# A strand and a helix against a HemS/ChuX domain

Target sequence: MGTRDTPAFTQSMPRLKRPLPEAPNLASEWGAMRDVHQFFALLQRHQLERIEANQLMEGRYTRALPVNALETVLQQASQRALPLMLFVASPGCVQIRTGDLPAPQRARGWLNLFGEQFTLHLDDTAIDQVWQVSKPNRDGGVTSIEAFDAEGSLVLQLYAERQEGVLKDASGGNYWTS
Starting binder sequence: MSDFESKIMEYTLILNDEKDLFKVMDFVEQLKEFFRKRGRNVKVSIDVRKEGGKIIVDLKIEIQ

## The target face and the starting contacts

The target is a haemin-degrading HemS/ChuX domain-containing protein from Halomonas, and the sequence shown may be only one domain of it. The binder is a 64-residue minibinder. The structures are computed, and the effect of each substitution is inferred from how a structure prediction model rates the interface; nothing here is measured.

The binder meets the target through its first strand and first helix. On the strand, the binder's Met9, Tyr11 and Leu13 lie against the target's Val94 and Ile96. On the helix, the binder's Phe27 rests on the target's Phe87, Val88, Val94 and Ile96, while its Phe34 covers Ala89, Ser90 and Pro91. Polar contacts surround this greasy center: the binder's Asp26 forms a salt bridge with the target's Arg50, its Lys37 pairs with Glu49, and its Arg38 hydrogen-bonds to Ser153.

## Strand 1 and the outer helix face

The mutant Y11L+L31M is a poorer predicted binder than the parent sequence, which stays in place. In the parent, Tyr11 on strand 1 packs on the target's Val94 and Ile96 and hydrogen-bonds to the backbone of Val94; Leu31 on the helix also touches Val94. The model finds no reliable placement for the mutant, so its new contacts cannot be read. Loss of the tyrosine's hydrogen bond may contribute, but the two substitutions are not separated.

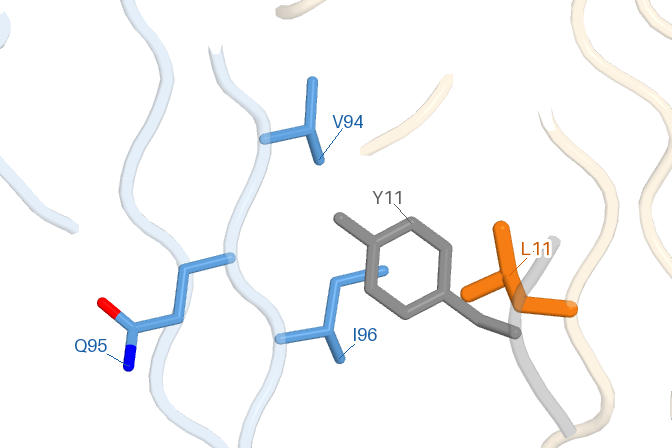
Y11L near the target's Val94, Gln95 and Ile96, with the old side chain gray, the new one orange and target residues blue. Each close-up shows one of several predicted models, with close polar atoms joined by dashes; the discussion ignores those that don't recur across predictions.

The mutant M9E+M25W is a better predicted binder and becomes the parent sequence. On strand 1, Met9 packs on the target's Val94, whereas Glu9 only grazes Cys93 and Val94. On the helix, Met25 has slight contact with the target's Val36 and His37, and Trp25 packs firmly on His37. The broader aromatic surface is a plausible reason for the gain, though Glu9 arrives with it. The binder's Lys7 also gains a hydrogen bond to the backbone of Gly92.

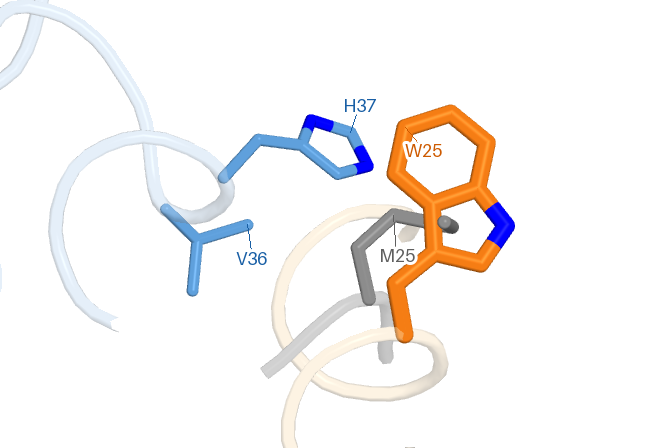
M25W beside the target's Val36 and His37.

The mutant F22H is less likely to bind, by the model, and is not carried forward. Phe22 sits early in the helix, against the target's Val36 and Val142. His22 instead hydrogen-bonds to Asn137 and Asp139, and the whole pose shifts. The binder's Tyr11 loses its packing on Val94, and Leu13 loses Ile96. The new polar contacts probably do not repay this lost nonpolar contact.

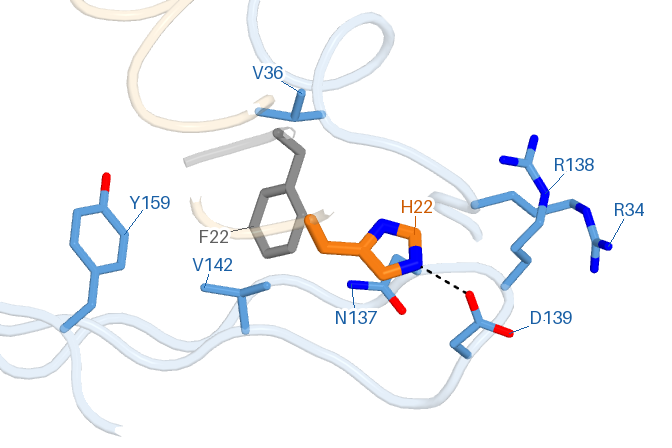
F22H with the target's Arg34, Val36, Asn137, Arg138, Asp139, Val142 and Tyr159.

For the mutant Y11I, predicted affinity increases greatly, and it becomes the parent sequence. Tyr11 touches the target's Val94 and Ile96 and bonds to the backbone of Val94; Ile11 keeps only the packing on Ile96. Nearer the helix start, the binder's Asp17, Lys19 and Asp20 all gain contact with the target's Arg162. A compact nonpolar residue may suit Ile96, but the local contacts alone do not account for so large a gain.

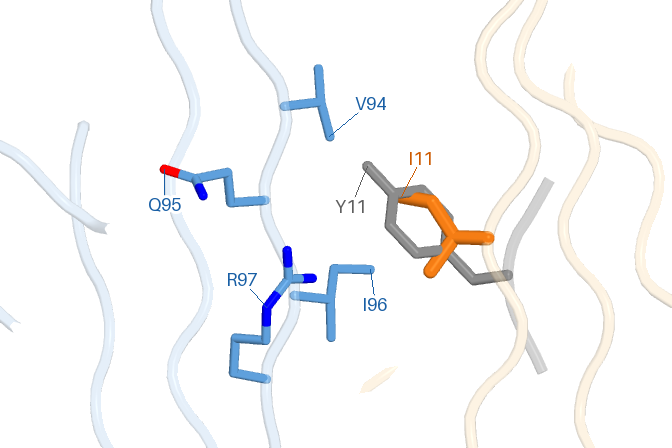
Y11I facing the target's Val94, Gln95, Ile96 and Arg97.

## The helix start and the end of strand 1

The mutant F4Y+D20Q is a far poorer predicted binder, so the parent sequence stands. Phe4, in the loop before strand 1, has no steady target contact. Asp20, at the helix start, packs on the target's Met85 and forms a salt bridge with Arg162. Glutamine has no charge with which to keep that bridge, a likely part of the loss. The model gives no dependable pose for the mutant, and F4Y remains a possible contributor.

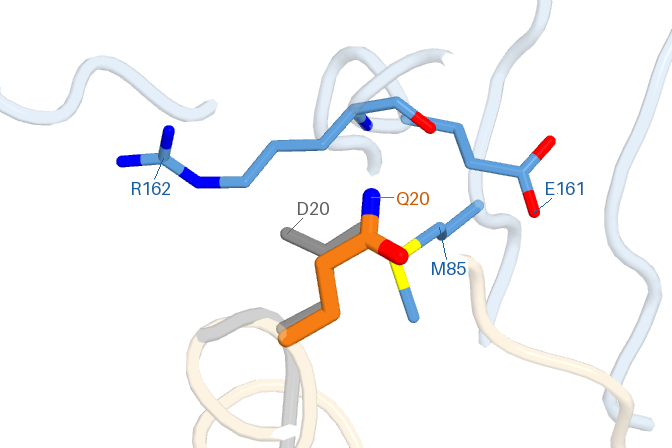
D20Q laid onto the parent pose, near the target's Met85, Glu161 and Arg162.

The mutant L15A is much less likely to bind, by the model, and is set aside. Leu15, at the far end of strand 1, only brushes the target's Met85, Thr98 and Glu161. Alanine removes most of its nonpolar bulk, and the predicted placement becomes unreliable. Such light contacts do not explain so large a drop; the leucine may matter more to the binder's own packing.

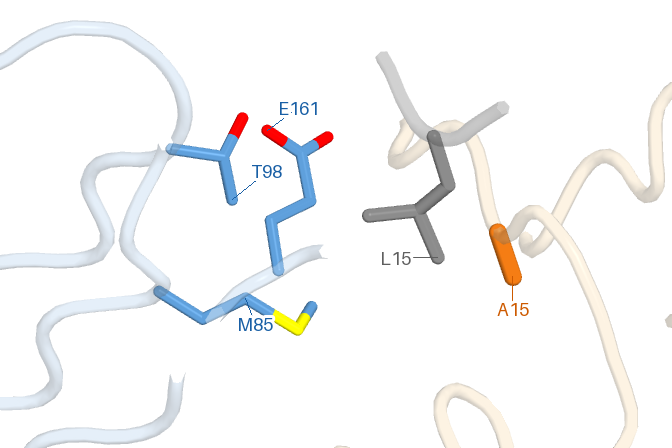
L15A near the target's Met85, Thr98 and Glu161.

With the mutant F22V+E33N, predicted affinity decreases sharply, and the parent sequence is kept. Val22 still packs on the target's Val36 and Val142, as Phe22 does, but offers less surface. Glu33, further along the helix, lies near the target's Glu49, a like charge; Asn33 removes that clash yet finds no steady contact. The binder's Arg38 also loses its salt bridge with Asp149. The smaller residue at 22 may be a cause, but the pair leaves this open.

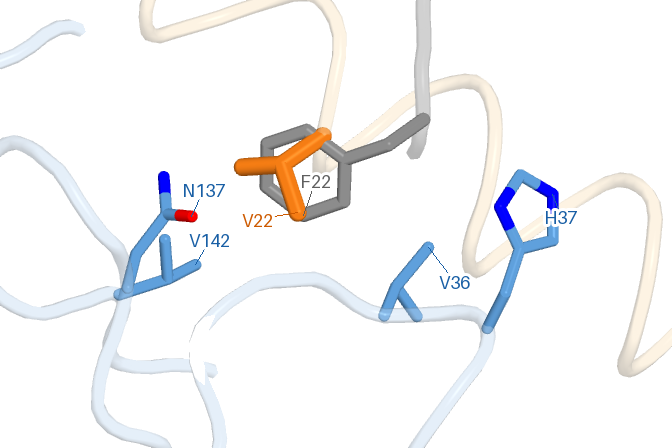
F22V with the target's Val36, His37, Asn137 and Val142.

The mutant L13F+K23P is a far poorer predicted binder and is not adopted. Leu13 on strand 1 packs on the target's Ile96. Lys23, within the helix, lies along Met85, Phe87 and Tyr159 and hydrogen-bonds to the backbone of Ala160. Proline lacks the lysine's amine and disrupts helices, so it is the likelier culprit, although no variant tests it apart from L13F. No trustworthy pose emerges.

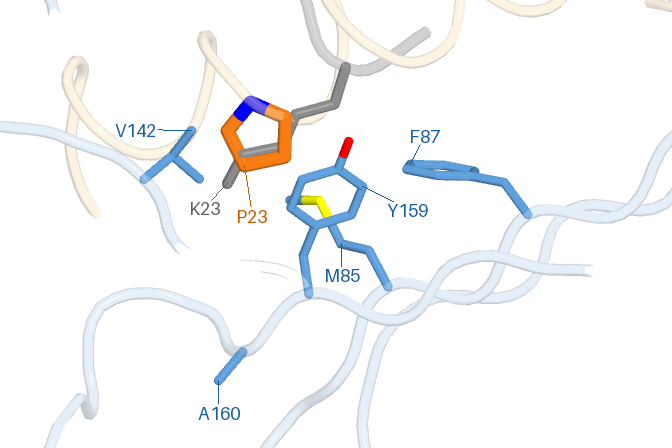
K23P near the target's Met85, Phe87, Val142, Tyr159 and Ala160.

The mutant D20L+K37H is much less likely to bind, by the model, so the parent sequence remains. Asp20 again gives up its salt bridge with the target's Arg162, this time to a nonpolar leucine. Lys37, near the helix end, pairs with the target's Glu49, a partner that histidine, often uncharged, may hold less well. The mutant's placement is uncertain, and the shares of the two substitutions cannot be told apart.

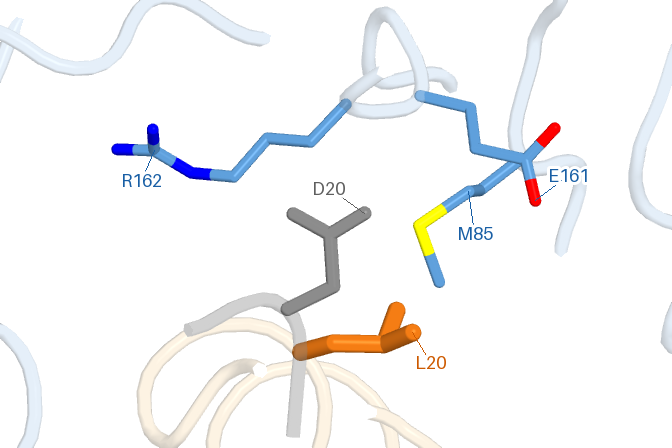
D20L laid onto the parent pose, with the target's Met85, Glu161 and Arg162.

## The hydrophobic center and the middle of the helix

For the mutant K7F+I11F+Q30E, predicted affinity falls steeply, and the parent sequence is retained. On strand 1, Lys7 hydrogen-bonds to the backbone of the target's Gly92 and Ile11 packs on Ile96. On the helix, Gln30 packs on Arg50 and Leu154. None of the replacements has a dependable placement, so the contacts do not show which one does the harm.

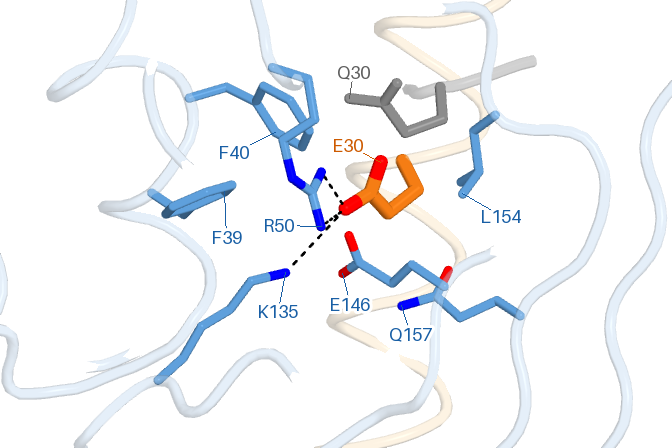
Q30E among the target's Phe39, Phe40, Arg50, Lys135, Glu146, Leu154 and Gln157.

The mutant D17Y+F27Y is a far poorer predicted binder and is dropped. Phe27, mid-helix, packs on the target's Phe87, Val88, Ala89, Val94 and Ile96. Tyr27 loses Ala89 and Val94 and hydrogen-bonds to the backbone of Val88. Asp17, in the loop before the helix, touches Arg162, whereas Tyr17 has no steady contact. A hydroxyl probably sits poorly in such a greasy pocket, but the loss near Arg162 may weigh as well.

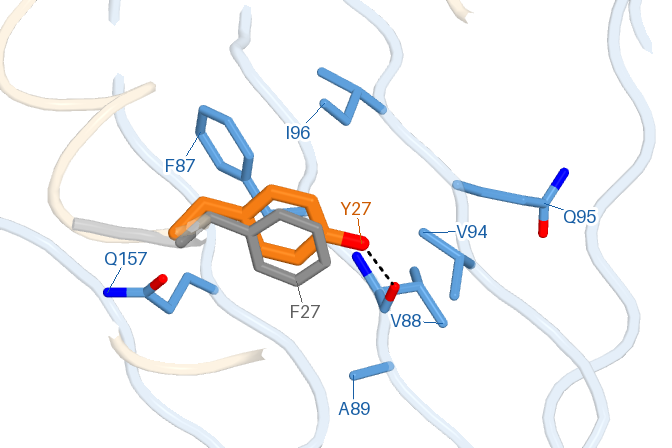
F27Y with the target's Phe87, Val88, Ala89, Val94, Gln95, Ile96 and Gln157.

The mutant I11F+W25L+E33V is a better predicted binder and becomes the parent sequence. Phe11 reaches the target's Val94, Gln95 and Ile96, where Ile11 touches only Ile96. Leu25 trades the tryptophan's contact with His37 for Val36, and Val33 replaces a glutamate near Glu49 with light contact on Phe40. Wider nonpolar cover and one less like-charge pairing fit the gain, which belongs to the trio. It comes even though the binder's Asp17 and Asp20 lose Arg162.

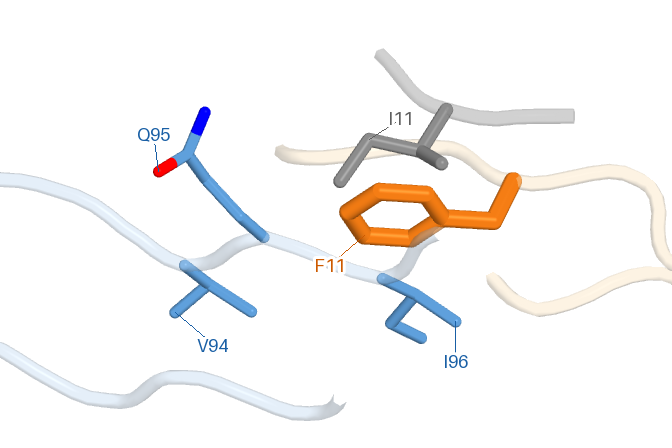
I11F across the target's Val94, Gln95 and Ile96.

The mutant M1L+E29D is predicted to bind about as well as the parent sequence, which is kept. Residue 1 has no steady target contact with either side chain. On the helix, Glu29 and Asp29 both pack on the target's Phe40. The two acids differ by only one methylene, which agrees with the level result.

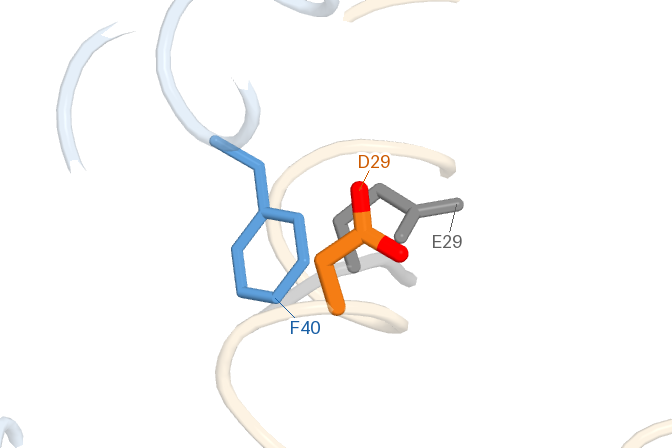
E29D beside the target's Phe40.

## The polar rim and the strand's outer end

The mutant D26G is much less likely to bind, by the model, and the parent sequence stays. Asp26, on the helix, forms salt bridges with the target's Arg50 and Lys135, hydrogen-bonds to Gln157 and packs on Val36. Glycine has no side chain to make any of these contacts, and it also loosens helices. Here the substitution stands alone, so the large loss is its own.

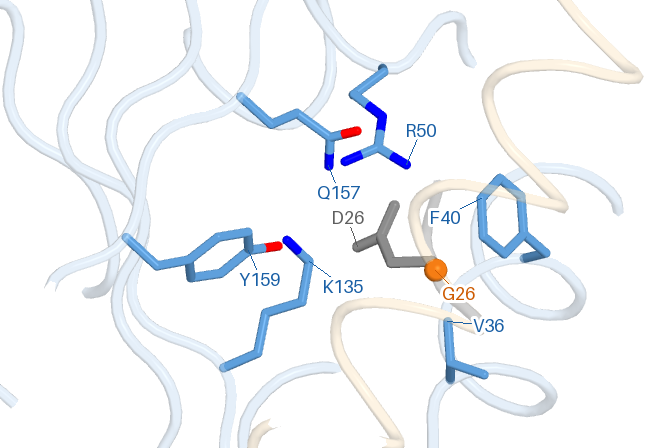
D26G laid onto the parent pose, near the target's Val36, Phe40, Arg50, Lys135, Gln157 and Tyr159.

The mutant F27L+Q30L is a far poorer predicted binder and is not carried forward. Phe27 covers the target's Phe87, Val88, Val94 and Ile96, and Gln30 hydrogen-bonds to Arg50 while packing on Leu154. Leucine is nonpolar at both places, but it lacks the aromatic ring at 27 and the amide at 30. Either loss could matter, and the pose is too uncertain to divide the blame.

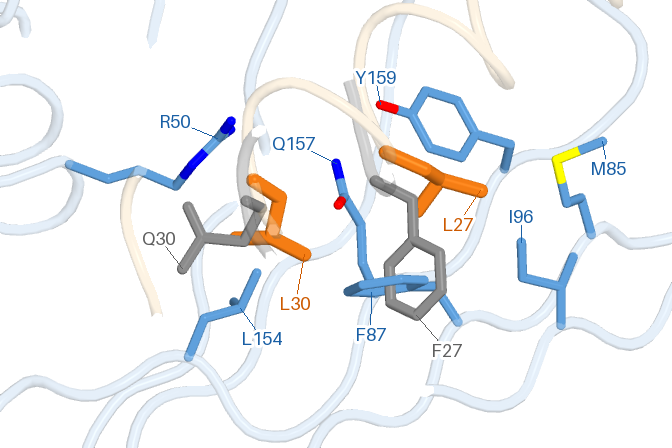
F27L and Q30L with the target's Arg50, Met85, Phe87, Ile96, Leu154, Gln157 and Tyr159.

With the mutant R38D, predicted affinity decreases, and the parent sequence is unchanged. Arg38, near the helix end, hydrogen-bonds to the target's Ser153. Asp38 has no steady contact, and the binder's Phe34 loses its packing on Ser153. The reversed charge also lies near the target's Asp149, where repulsion is a reasonable inference.

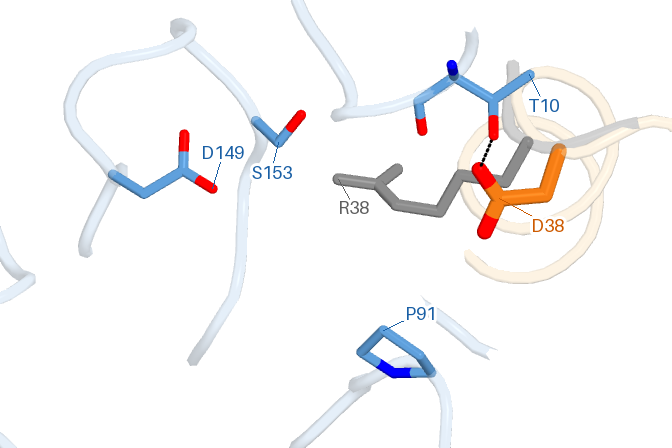
R38D near the target's Thr10, Pro91, Asp149 and Ser153.

The mutant K7F+K19E is a better predicted binder and becomes the parent sequence. On strand 1, Lys7 gives up its bond to the backbone of Gly92, and Phe7 packs on the target's Gly92, Cys93 and Val94. At the helix start, Lys19 packs on Asp139, while Glu19 hydrogen-bonds to Asn137. The binder's Glu9 now bonds to the backbone of Val94. Added nonpolar cover from Phe7 may help, but the gain is shared with K19E.

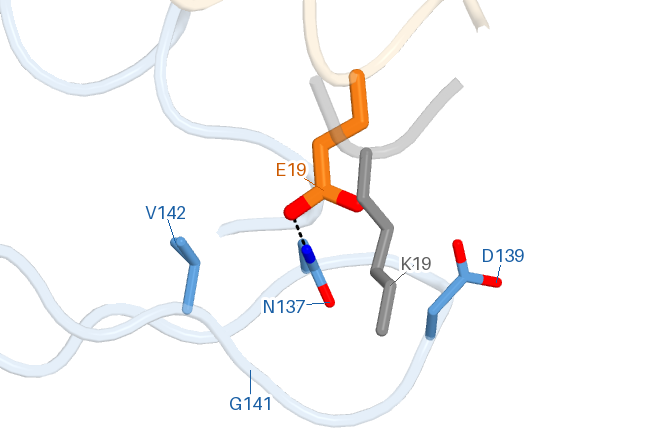
K19E with the target's Asn137, Asp139, Gly141 and Val142.

## The assembled interface

This last parent sequence is the best overall, and a far better predicted binder than the starting one. It carries K7F, M9E, Y11F, K19E, M25L and E33V.

Final binder sequence: MSDFESFIEEFTLILNDEEDLFKVLDFVEQLKVFFRKRGRNVKVSIDVRKEGGKIIVDLKIEIQ

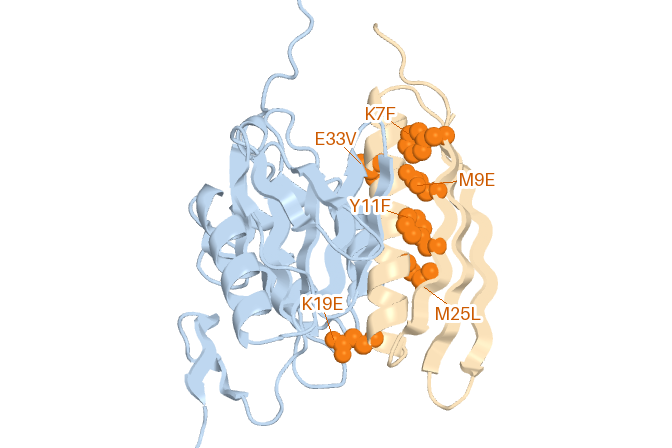
The whole final complex, target pale blue and binder pale orange, with side chains that differ from the start as orange spheres.

## What this target wants from a binder

The predictions favor a nonpolar strand laid over the target's Val94 and Ile96. Position 11 accepts isoleucine or phenylalanine, though each result depends on its companions, and phenylalanine at 7 succeeds in one background and fails in another. Leu15 deserves keeping despite its faint target contact.

On the helix, Phe27 is the central anchor against Phe87, Val88, Val94 and Ile96; both tyrosine and leucine there accompany large losses. Phe22 also merits its full aromatic bulk. Positions 25 and 33 favor nonpolar side chains near Val36, His37 and Phe40.

The rim calls for matched polarity. Asp26 should stay acidic opposite Arg50, and Arg38 should stay basic near Asp149 and Ser153. Asp20 is best left acidic, although its contact with Arg162 proves dispensable. Gln30 is best left alone too, but its replacements were never tested singly. What to avoid is polar atoms in the greasy center, reversed charge at the rim, and glycine or proline within the helix, with the case against proline the less certain.